Shaping a nanobody against a Geothrix Rrf2 family regulator

The nanobody covered a mostly helical patch on an Rrf2 family transcriptional regulator from Geothrix, where nonpolar and aromatic side chains lay among charged and polar ones. All structures and binding outcomes here were computed, and none was checked by experiment.

Target sequence: MQHSELGIAPSRSIFHTPTRYALQVLVRLPSDGTYRLARCLAADLELPGPYLAKILQILSQCGILESHRGPAGGFRLNRAPEEITLKEVVVAMEGPEPFGDCLLGHHGGKDGCHCPIRPAWDVLQNQLTAFMAETTLQDLKVSHDLSSISDEPDRPDAVPV

Starting nanobody: EVKLVESGGGLVQPGGSLRLSCAASGSISSFLLIGWYRQTPGKQRDLVADIFIGHPPDYGDSVKGRFTISRDNTKNTVYLQMNSLKPEDTAVYYCYGYTDDGDEYWGQGTQVTVSS

Structure prediction before any mutation:
């Protein structure tokens, strides 16, 4: 079954566009604390400079990035990637309640949403929140490096040292 | 087609006030980032103020506490209230915006002159 038959666009994420770019910037920053220039990051992501600069500024204000002015400056991670959670990035970009109360956007008076799927939606939201709190930038970087784990040490055509 | 049109510039004495308006021909709610830059002759454009969706307004250091940006989605307009104007605020003021698609829009600019 193709994704389009479910009404879900394959390129769409559950995170809004600025949050997606924030995550893409963060996984591209060196783990060794080397600074990157905003214009280089903007070129890598093919974003307008002022747009990316705003994202970097927000991440710095929230303590995820450190900025430094001058010719050798730019932006770097403020902590090791294993110390930065997906949740804190999402909260920095979208605020403390990124998913809201109701899947359908309905207001059920004083009790909020009254739709029949509310209990299942609440469970899913709790699982998403727990996932974000337990997932780090290091986990995202490891996923990008999965090809480096492929079976090269076991290949019979490897030249012995 | 989206256009940004500035108005409200002019000549004012130091300590005076002006209110700039930026009207959008399309829905201004489609802009993730919208705001104001200014440019003096021979210099690059400097950030004055902007609004990034979901975040409080941001200001350049030289205008904090004196300028206020606001947006009215029902009128498709962004405003810049400029108080306690100084001669250093003399510049062409440009409205600018970026949509979610990454499209960039700039107005043609309005002159603000602060002179005694």
């Amino acid at each position: 079954m193709q994704h389009s038959e479910l009404g879900i666009a394959p390129s769409r994420s559950i995170f809004h566009t600025p949050t997606r770019y924030a995550l893409q910037v963060l996984v591209r920053l060196p783990s060794d604390g080397t600074y990157r220039l905003a214009r280089c990051l903007a070129a890598d992501l093919e974003l307008p400079g002022p747009y990316l600069a705003k994202i970097l500024q927000i991440l710095s204000q929230c303590g995820i990035l450190e900025s430094h002015r001058g010719p050798a400056g730019g932006f770097r991670l403020n902590r090791a990637p294993e110390e930065i959670t997906l949740k804190e990035v999402v909260v920095a970009m979208e605020g403390p309640e990124p998913f809201g109360d109701c899947l359908l956007g309905h207001h059920g008076g004083k009790d909020g949403c009254h739709c029949p799927i509310r209990p299942a939606w609440d469970v899913l939201q709790n699982q998403l929140t727990a996932f974000m709190a337990e997932t780090t930038l290091q986990d995202l970087k490891v996923s990008h490096d999965l090809s480096s784990i492929s079976d090269e040490p076991d290949r019979p055509d490897a030249v012995p040292v | 087609e989206v256009k940004l049109v500035e108005s409200g510039g002019g000549l004012v004495q130091p300590g005076g006030s002006l209110r700039l308006s930026c009207a959008a021909s399309g829905s201004i709610s489609s802009f993730l980032l919208i705001g104001w830059y200014r440019q003096t002759p021979g210099k690059q454009r400097d950030l004055v103020a902007d609004i990034f969706i979901g975040h409080p307004p941001d200001y350049g250091d030289s205008v904090k506490g004196r300028f206020t940006i606001s947006r009215d989605n029902t009128k498709n307009t962004v405003y810049l209230q400029m108080n306690s104007l100084k001669p250093e605020d003399t510049a062409v003021y440009y409205c600018y915006g970026y949509t979610d698609d990454g499209d960039e829009y700039w107005g043609q600019g309005t002159q603000v002159t602060v002179s005694s």

Numbering runs sequentially along each chain and follows no antibody scheme. Every swap was made in the binder, and each round was built on and compared with the incumbent, the best design up to that point.

1. Asp58→Glu lengthened a CDR2 residue that formed a salt bridge with target Lys54 and a hydrogen bond to target Gln57. The swap was predicted to impair binding, so the starting design stayed. The model could not place the variant reliably. Since the charge was preserved, the extra length may have been a poor fit.

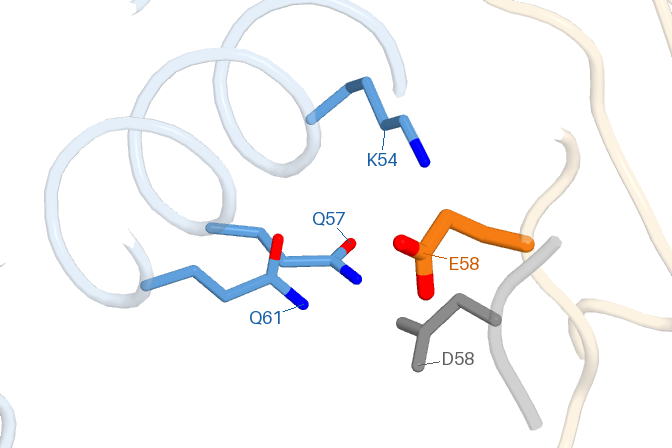
Asp58→Glu near target Lys54, Gln57 and Gln61, with the old side chain gray, the new one orange and target residues blue. Here and below, any dashes link polar atoms that lie close in one sampled model; the text counts only contacts that most of the models share.

2. Asp58→Gly removed the same side chain that engaged target Lys54 and Gln57. By the model, this variant was more likely to bind, and it became the incumbent. Gly58 only grazed target Lys54, and binder Leu32 lost contact with target Pro18, so the contacts did not explain the gain. Perhaps this position benefited from less bulk or more backbone freedom.

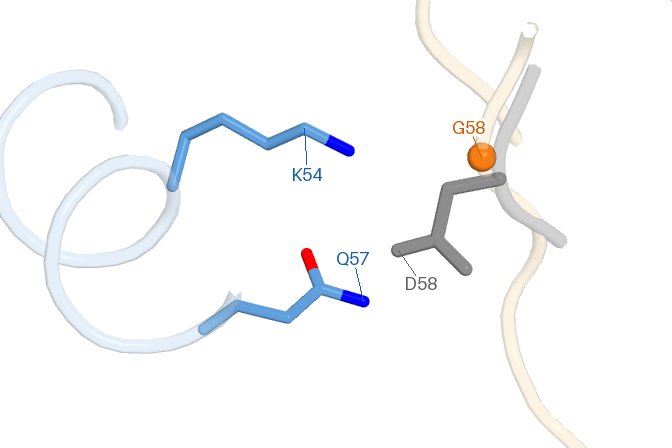
Asp58→Gly beside target Lys54 and Gln57.

3. Leu33→Met altered a CDR1 residue resting against target Tyr51. Predicted binding was essentially unchanged, and the swap was not kept. Met33 reached target Lys54 as well as Tyr51, and binder Phe52 picked up target Ile55. Methionine's greater flexibility may have offset the added contact.

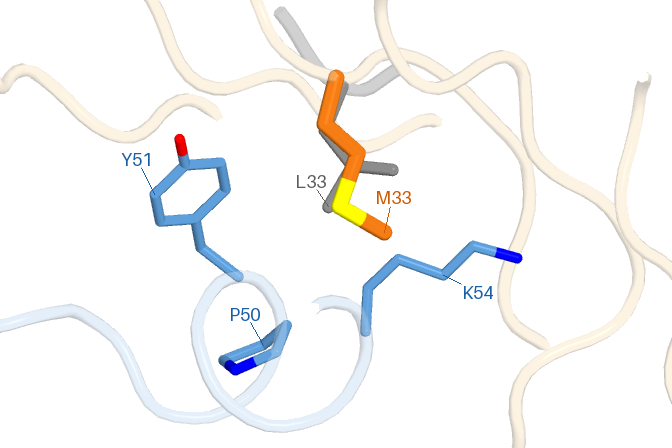
Leu33→Met with target Pro50, Tyr51 and Lys54.

4. Tyr96→Trp/Tyr98→Met replaced two CDR3 rings, the first lying against target Pro50 and the second against target Pro48 and Tyr51. The pair was predicted to impair binding severely and was dropped. No dependable binding geometry emerged. Tyrosine rings stack well on prolines, and either swap could have spoiled that fit.

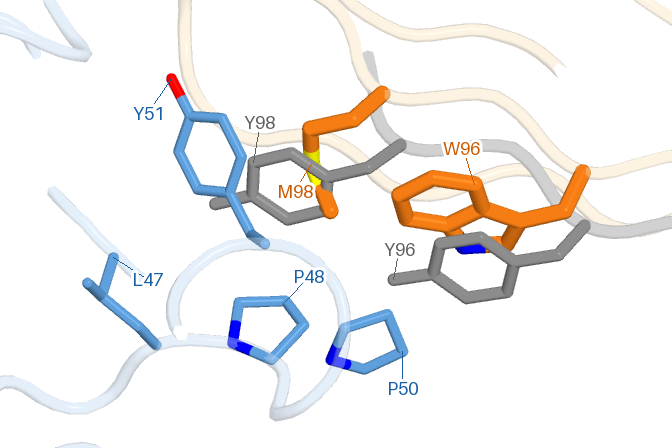
Tyr96→Trp/Tyr98→Met near target Leu47, Pro48, Pro50 and Tyr51.

5. Asp100→Met/Glu104→Leu made two CDR3 acids nonpolar. Asp100 had hydrogen-bonded to target Thr17, while Glu104 had leaned on target Pro48. The model found the variant much less likely to bind, and the incumbent stood. Its placement was uncertain, but hydrophobic groups may have been ill suited to these positions.

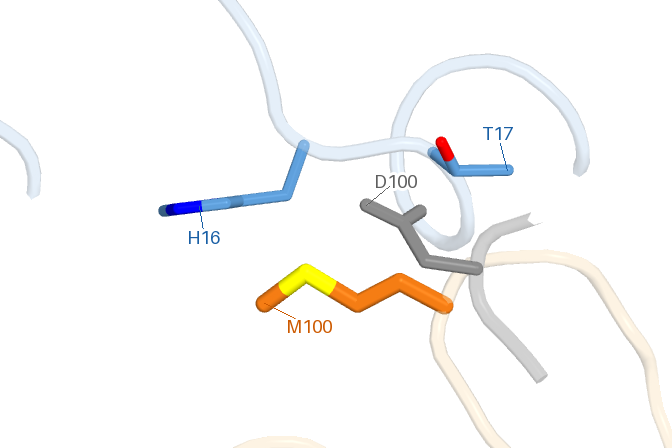
Asp100→Met beside target His16 and Thr17.

6. Asp50→Val/Tyr96→Gln/Tyr98→Phe changed the CDR2 acid paired with target Lys54, along with the tyrosines covering target Pro48, Pro50 and Tyr51. Predicted binding fell sharply, and nothing was kept. The model settled on no trustworthy complex. Valine cannot form a salt bridge and glutamine has no ring to stack, so either loss could have contributed.

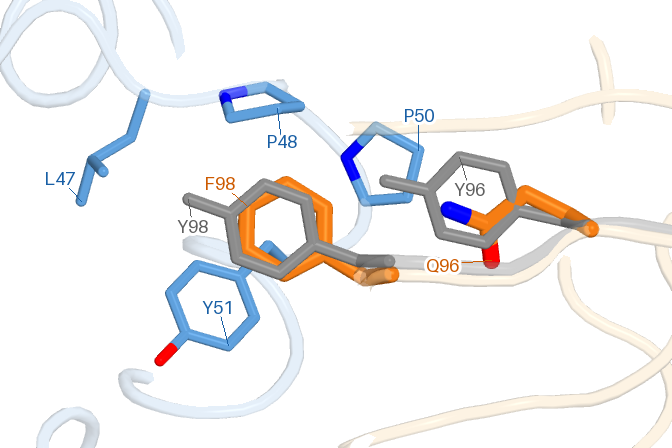
Tyr96→Gln/Tyr98→Phe, overlaid on the incumbent's pose, with target Leu47, Pro48, Pro50 and Tyr51.

7. Ile53→Leu/Tyr98→Lys/Glu104→Asp spanned CDR2 and CDR3. Ile53 had just brushed target Pro18, Tyr98 had covered target Pro48 and Tyr51, and Glu104 had also met Pro48. This set was predicted to impair binding greatly and was rejected. The binder shifted: Leu53 met target His16 and Pro18, Lys98 retained only Tyr51, and Asp104 had no stable partner. Binder Leu32 and Leu33 left target Tyr51, and binder Tyr37 left target Pro50, losses that probably outweighed the new contacts.

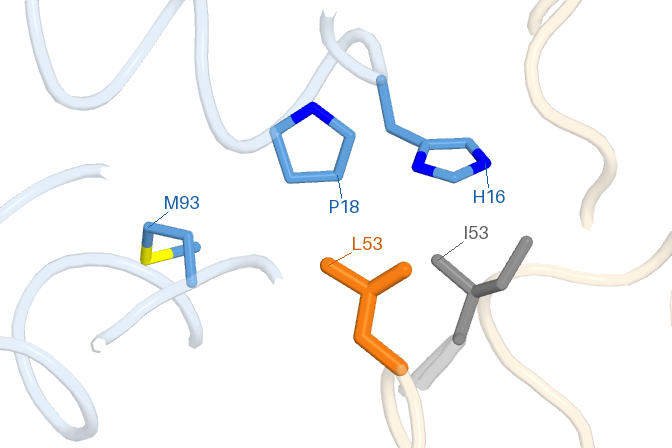
Ile53→Leu among target His16, Pro18 and Met93.

8. Leu33→Met/Ile53→Trp/Glu104→Asp changed residues that touched target Tyr51, Pro18 (faintly) and Pro48, respectively. The combination was predicted to improve binding and became the incumbent. Met33 lay across target Pro50, Tyr51 and Lys54, Trp53 reached target His16 and Glu94, and Asp104 held on to Pro48. Binder Phe52 added target Ile55. The broad indole plausibly covered surface that isoleucine could not, but although Met33 alone had been neutral, the credit could not be assigned to one swap.

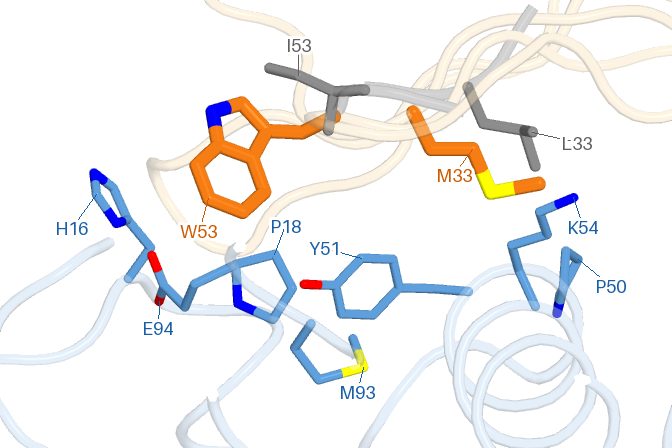
Leu33→Met/Ile53→Trp with target His16, Pro18, Pro50, Tyr51, Lys54 and Glu94.

9. Asp100→Tyr/Asp103→Glu involved two CDR3 residues with no persistent target contact in the incumbent. The model judged the variant more likely to bind, and both swaps were carried forward. Neither new side chain found a stable partner, while binder Leu32 lost target Thr17 and binder Phe52 lost target Ile55. The contacts left this gain unexplained.

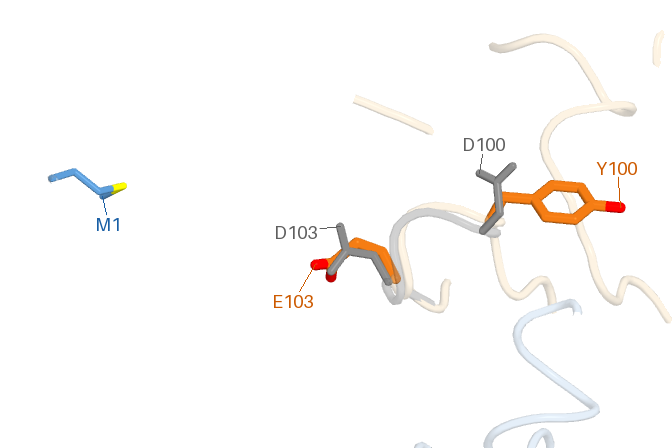
Asp100→Tyr/Asp103→Glu, drawn with target Met1.

10. Met33→Glu/Asp50→Ile/Phe52→Tyr changed three neighbors of target Lys54. Asp50 had supplied the salt bridge, Met33 had also touched target Pro50 and Tyr51, and Phe52 had nestled among target Pro18, Tyr51 and Ile58. Binding became far less likely, by the model, and the incumbent remained. With no reliable structure, one could only suspect that moving the acid and adding a hydroxyl put polar groups against nonpolar surface.

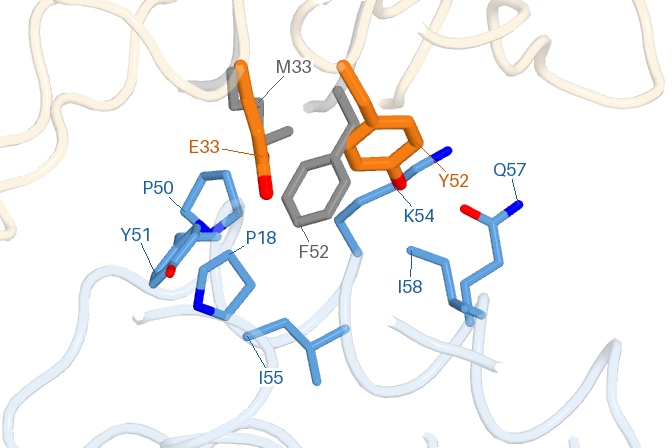
Met33→Glu/Phe52→Tyr, overlaid on the incumbent's pose, near target Pro18, Pro50, Tyr51, Lys54 and Ile58.

11. Phe52→Leu/Tyr96→Arg/Tyr98→Arg replaced three rings that together covered target Pro18, Pro48, Pro50, Tyr51, Lys54 and Ile58. The swaps were predicted to impair binding heavily and were discarded. The binder's position could not be established. Lost aromatic packing and new positive charge near target Lys54 were both plausible causes.

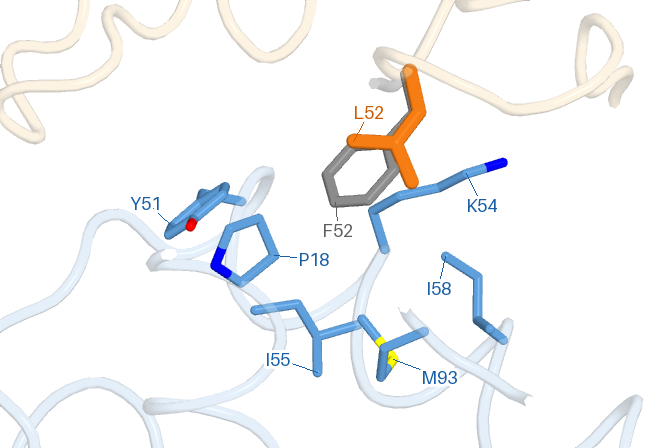
Phe52→Leu, overlaid on the incumbent's pose, amid target Pro18, Tyr51, Lys54 and Ile58.

12. Ser30→Asp added a charge at a CDR1 position with no lasting target contact. The variant was about as likely to bind as the incumbent, by the model, and was not adopted. Asp30 likewise found no regular partner, which probably explained the indifference.

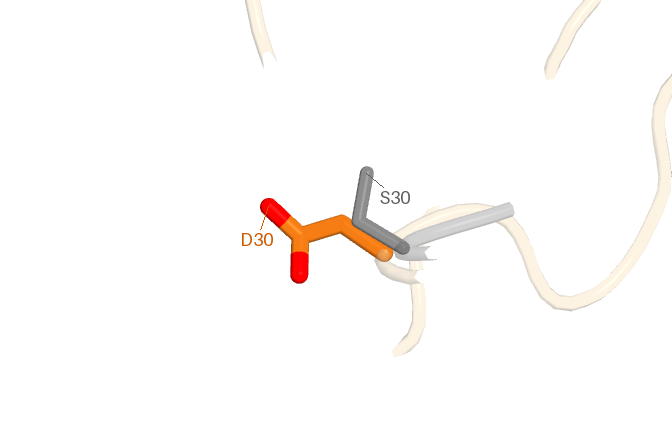
Ser30→Asp, with no target residue near enough to draw.

13. Leu32→Ala/Trp53→Tyr/Tyr98→Phe trimmed three side chains. Leu32 had touched target Pro18 and Tyr51, Trp53 had spanned target His16, Pro18, Met93 and Glu94, and Tyr98 had covered target Pro48 and Tyr51. Predicted binding declined, leaving the incumbent in place. In a shifted pose, Ala32 skimmed Pro18, Tyr53 kept only Glu94, and Phe98 met target Pro18, Tyr51 and Lys54. Binder Met33 and Phe52 both lost target Tyr51, suggesting that the smaller residues seated the binder less well.

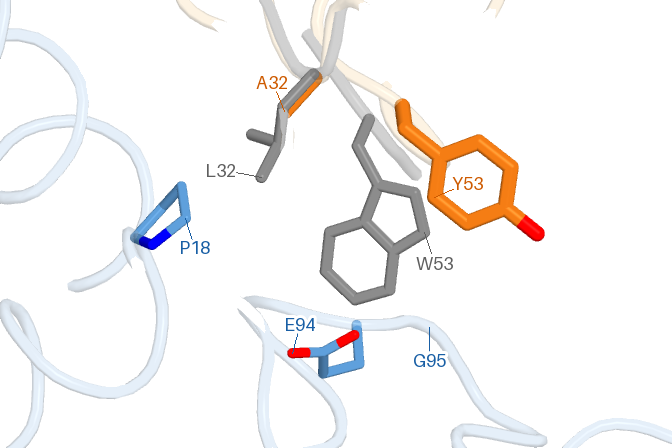
Leu32→Ala/Trp53→Tyr, with the old binder overlaid on the new pose, near target Pro18, Glu94 and Gly95.

14. Met33→Leu/Trp53→Ile/Asp104→Glu restored three starting residues. Met33 had contacted target Pro50, Tyr51 and Lys54, Trp53 had bridged target His16, Pro18, Met93 and Glu94, and Asp104 had met target Pro48. The reversal was predicted to impair binding greatly and was rejected. Leu33 lost Pro50, Glu104 kept Pro48, and Ile53 held no consistent contact. Position 53 changed most, hinting at a role for tryptophan without isolating it.

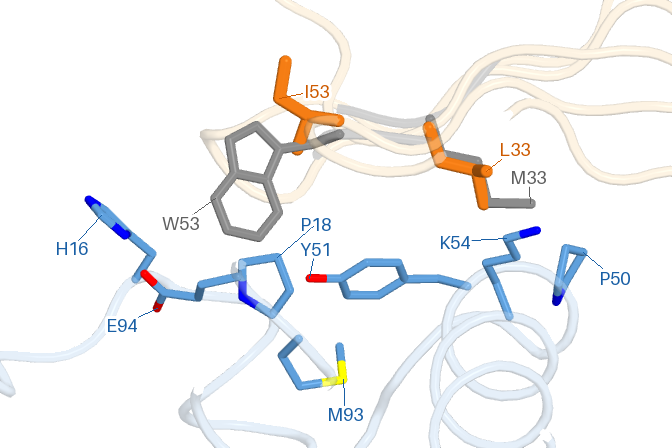
Met33→Leu/Trp53→Ile with target His16, Pro18, Pro50, Tyr51, Met93 and Glu94.

15. Leu32→Gly/Tyr96→Arg/Tyr98→Leu altered the leucine against target Pro18 and Tyr51 and the tyrosines over target Pro48, Pro50 and Tyr51. By the model, the result was much less likely to bind, and it was set aside. No credible arrangement was found, perhaps because too much nonpolar cover had been stripped from the target's rings.

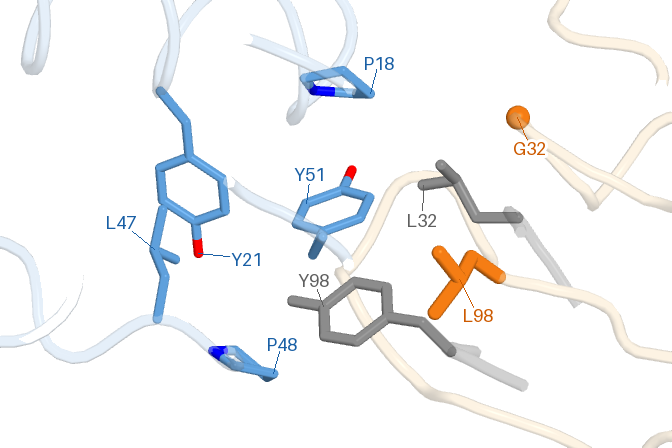
Leu32→Gly/Tyr98→Leu near target Pro18, Tyr21, Leu47, Pro48 and Tyr51.

16. Asp50→Tyr/Trp53→His/Tyr98→Val replaced the partner of target Lys54, the indole across target His16, Pro18, Met93 and Glu94, and the ring on target Pro48 and Tyr51. A large drop in binding was predicted, so the incumbent held. The new contacts were too uncertain to read. The missing salt bridge and the smaller side chains at 53 and 98 could each have mattered.

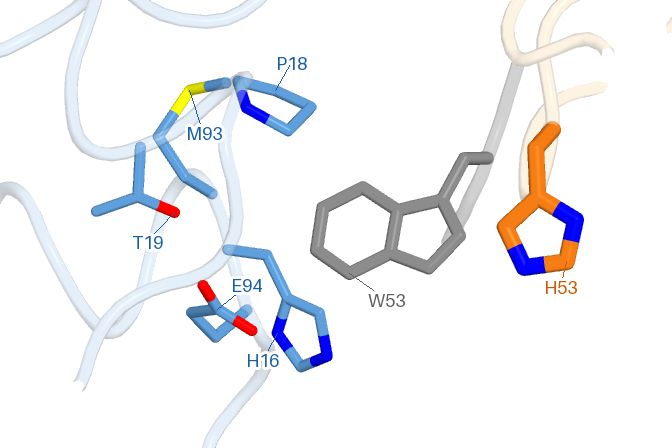
Trp53→His beside target His16, Pro18, Thr19, Met93 and Glu94.

17. His55→Asp/Tyr96→Lys/Asp104→Tyr changed a CDR2 histidine that lay against target Ile58 and Met93 and hydrogen-bonded to the backbone of target Ala92, plus the residues on target Pro50 and Pro48. The trio was predicted to impair binding severely and was not retained. The modelled complex was unreliable. New charges at 55 and 96 may have been costly to bury against nonpolar partners.

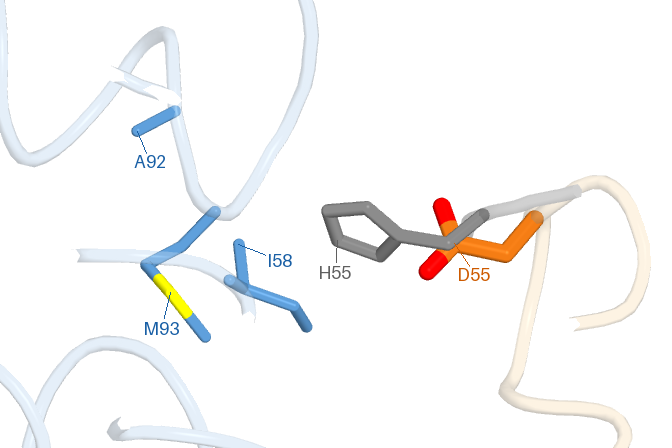
His55→Asp, overlaid on the incumbent's pose, with target Ile58, Ala92 and Met93.

18. Trp53→Tyr/Tyr98→Phe exchanged the aromatic on target His16, Pro18, Met93 and Glu94 and the one on target Pro48 and Tyr51. The model rated this variant less likely to bind, and the incumbent stayed. Phe98 preserved both contacts, but Tyr53 kept only His16, and binder Met33 lost target Pro50. Reduced reach at 53 seemed the likelier cause, though the missing hydroxyl at 98 could also have counted.

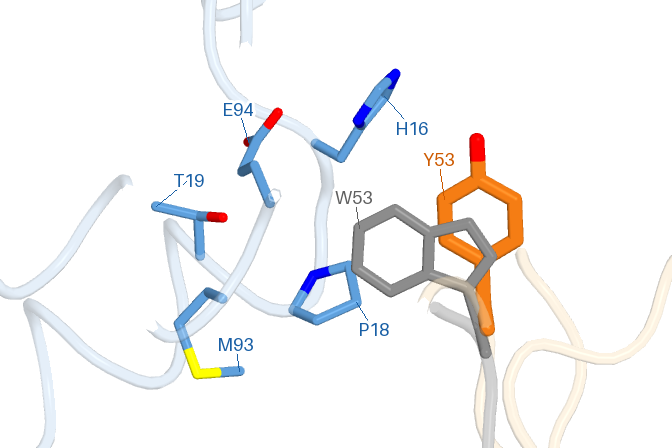
Trp53→Tyr beside target His16, Pro18, Thr19, Met93 and Glu94.

The best design came from round 9 and carried Leu33→Met/Ile53→Trp/Asp58→Gly/Asp100→Tyr/Asp103→Glu/Glu104→Asp. By the model, it was far more likely to bind than the start, although confidence in its interface was only moderate.

Final nanobody: EVKLVESGGGLVQPGGSLRLSCAASGSISSFLMIGWYRQTPGKQRDLVADIFWGHPPGYGDSVKGRFTISRDNTKNTVYLQMNSLKPEDTAVYYCYGYTYDGEDYWGQGTQVTVSS

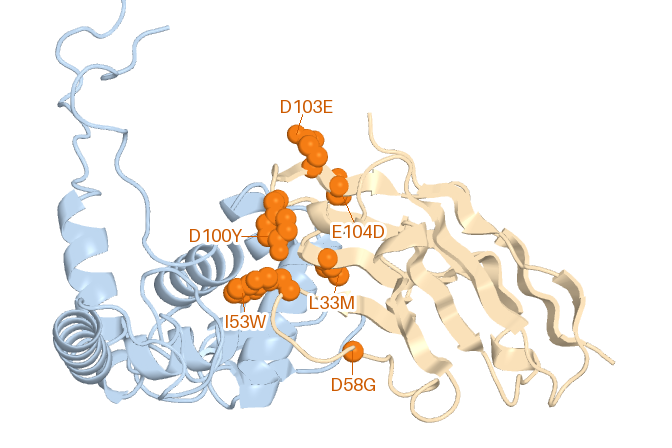
The final complex, with the target pale blue, the binder pale orange and side chains that differ from the start as orange spheres.

The predictions favored a binder that covered the target's prolines and Tyr51 with aromatic and nonpolar groups while offering an acid to target Lys54. Binder Asp50 supplied that acid, with Leu32, Met33 and Phe52 providing nonpolar packing nearby. Binder Tyr96 and Tyr98 covered target Pro50 and Pro48, and framework Tyr37 and Trp106 also met Pro50. In CDR2, the preferred designs had a large aromatic, Trp53, stretching from target His16 to Glu94, and His55 against target Ile58 and Met93. Framework Asp61 added an untested salt bridge to target Arg69. At binder position 58, glycine was favored over either acid, even at the price of a salt bridge.

The predictions argued against shrinking binder Trp53, removing the Asp50 charge, or putting charged residues in place of the interface rings. Every variant that altered binder Asp50, Phe52, Tyr96 or Tyr98 fared worse, but those swaps always came with others, so the evidence supported preserving the group more firmly than any single member.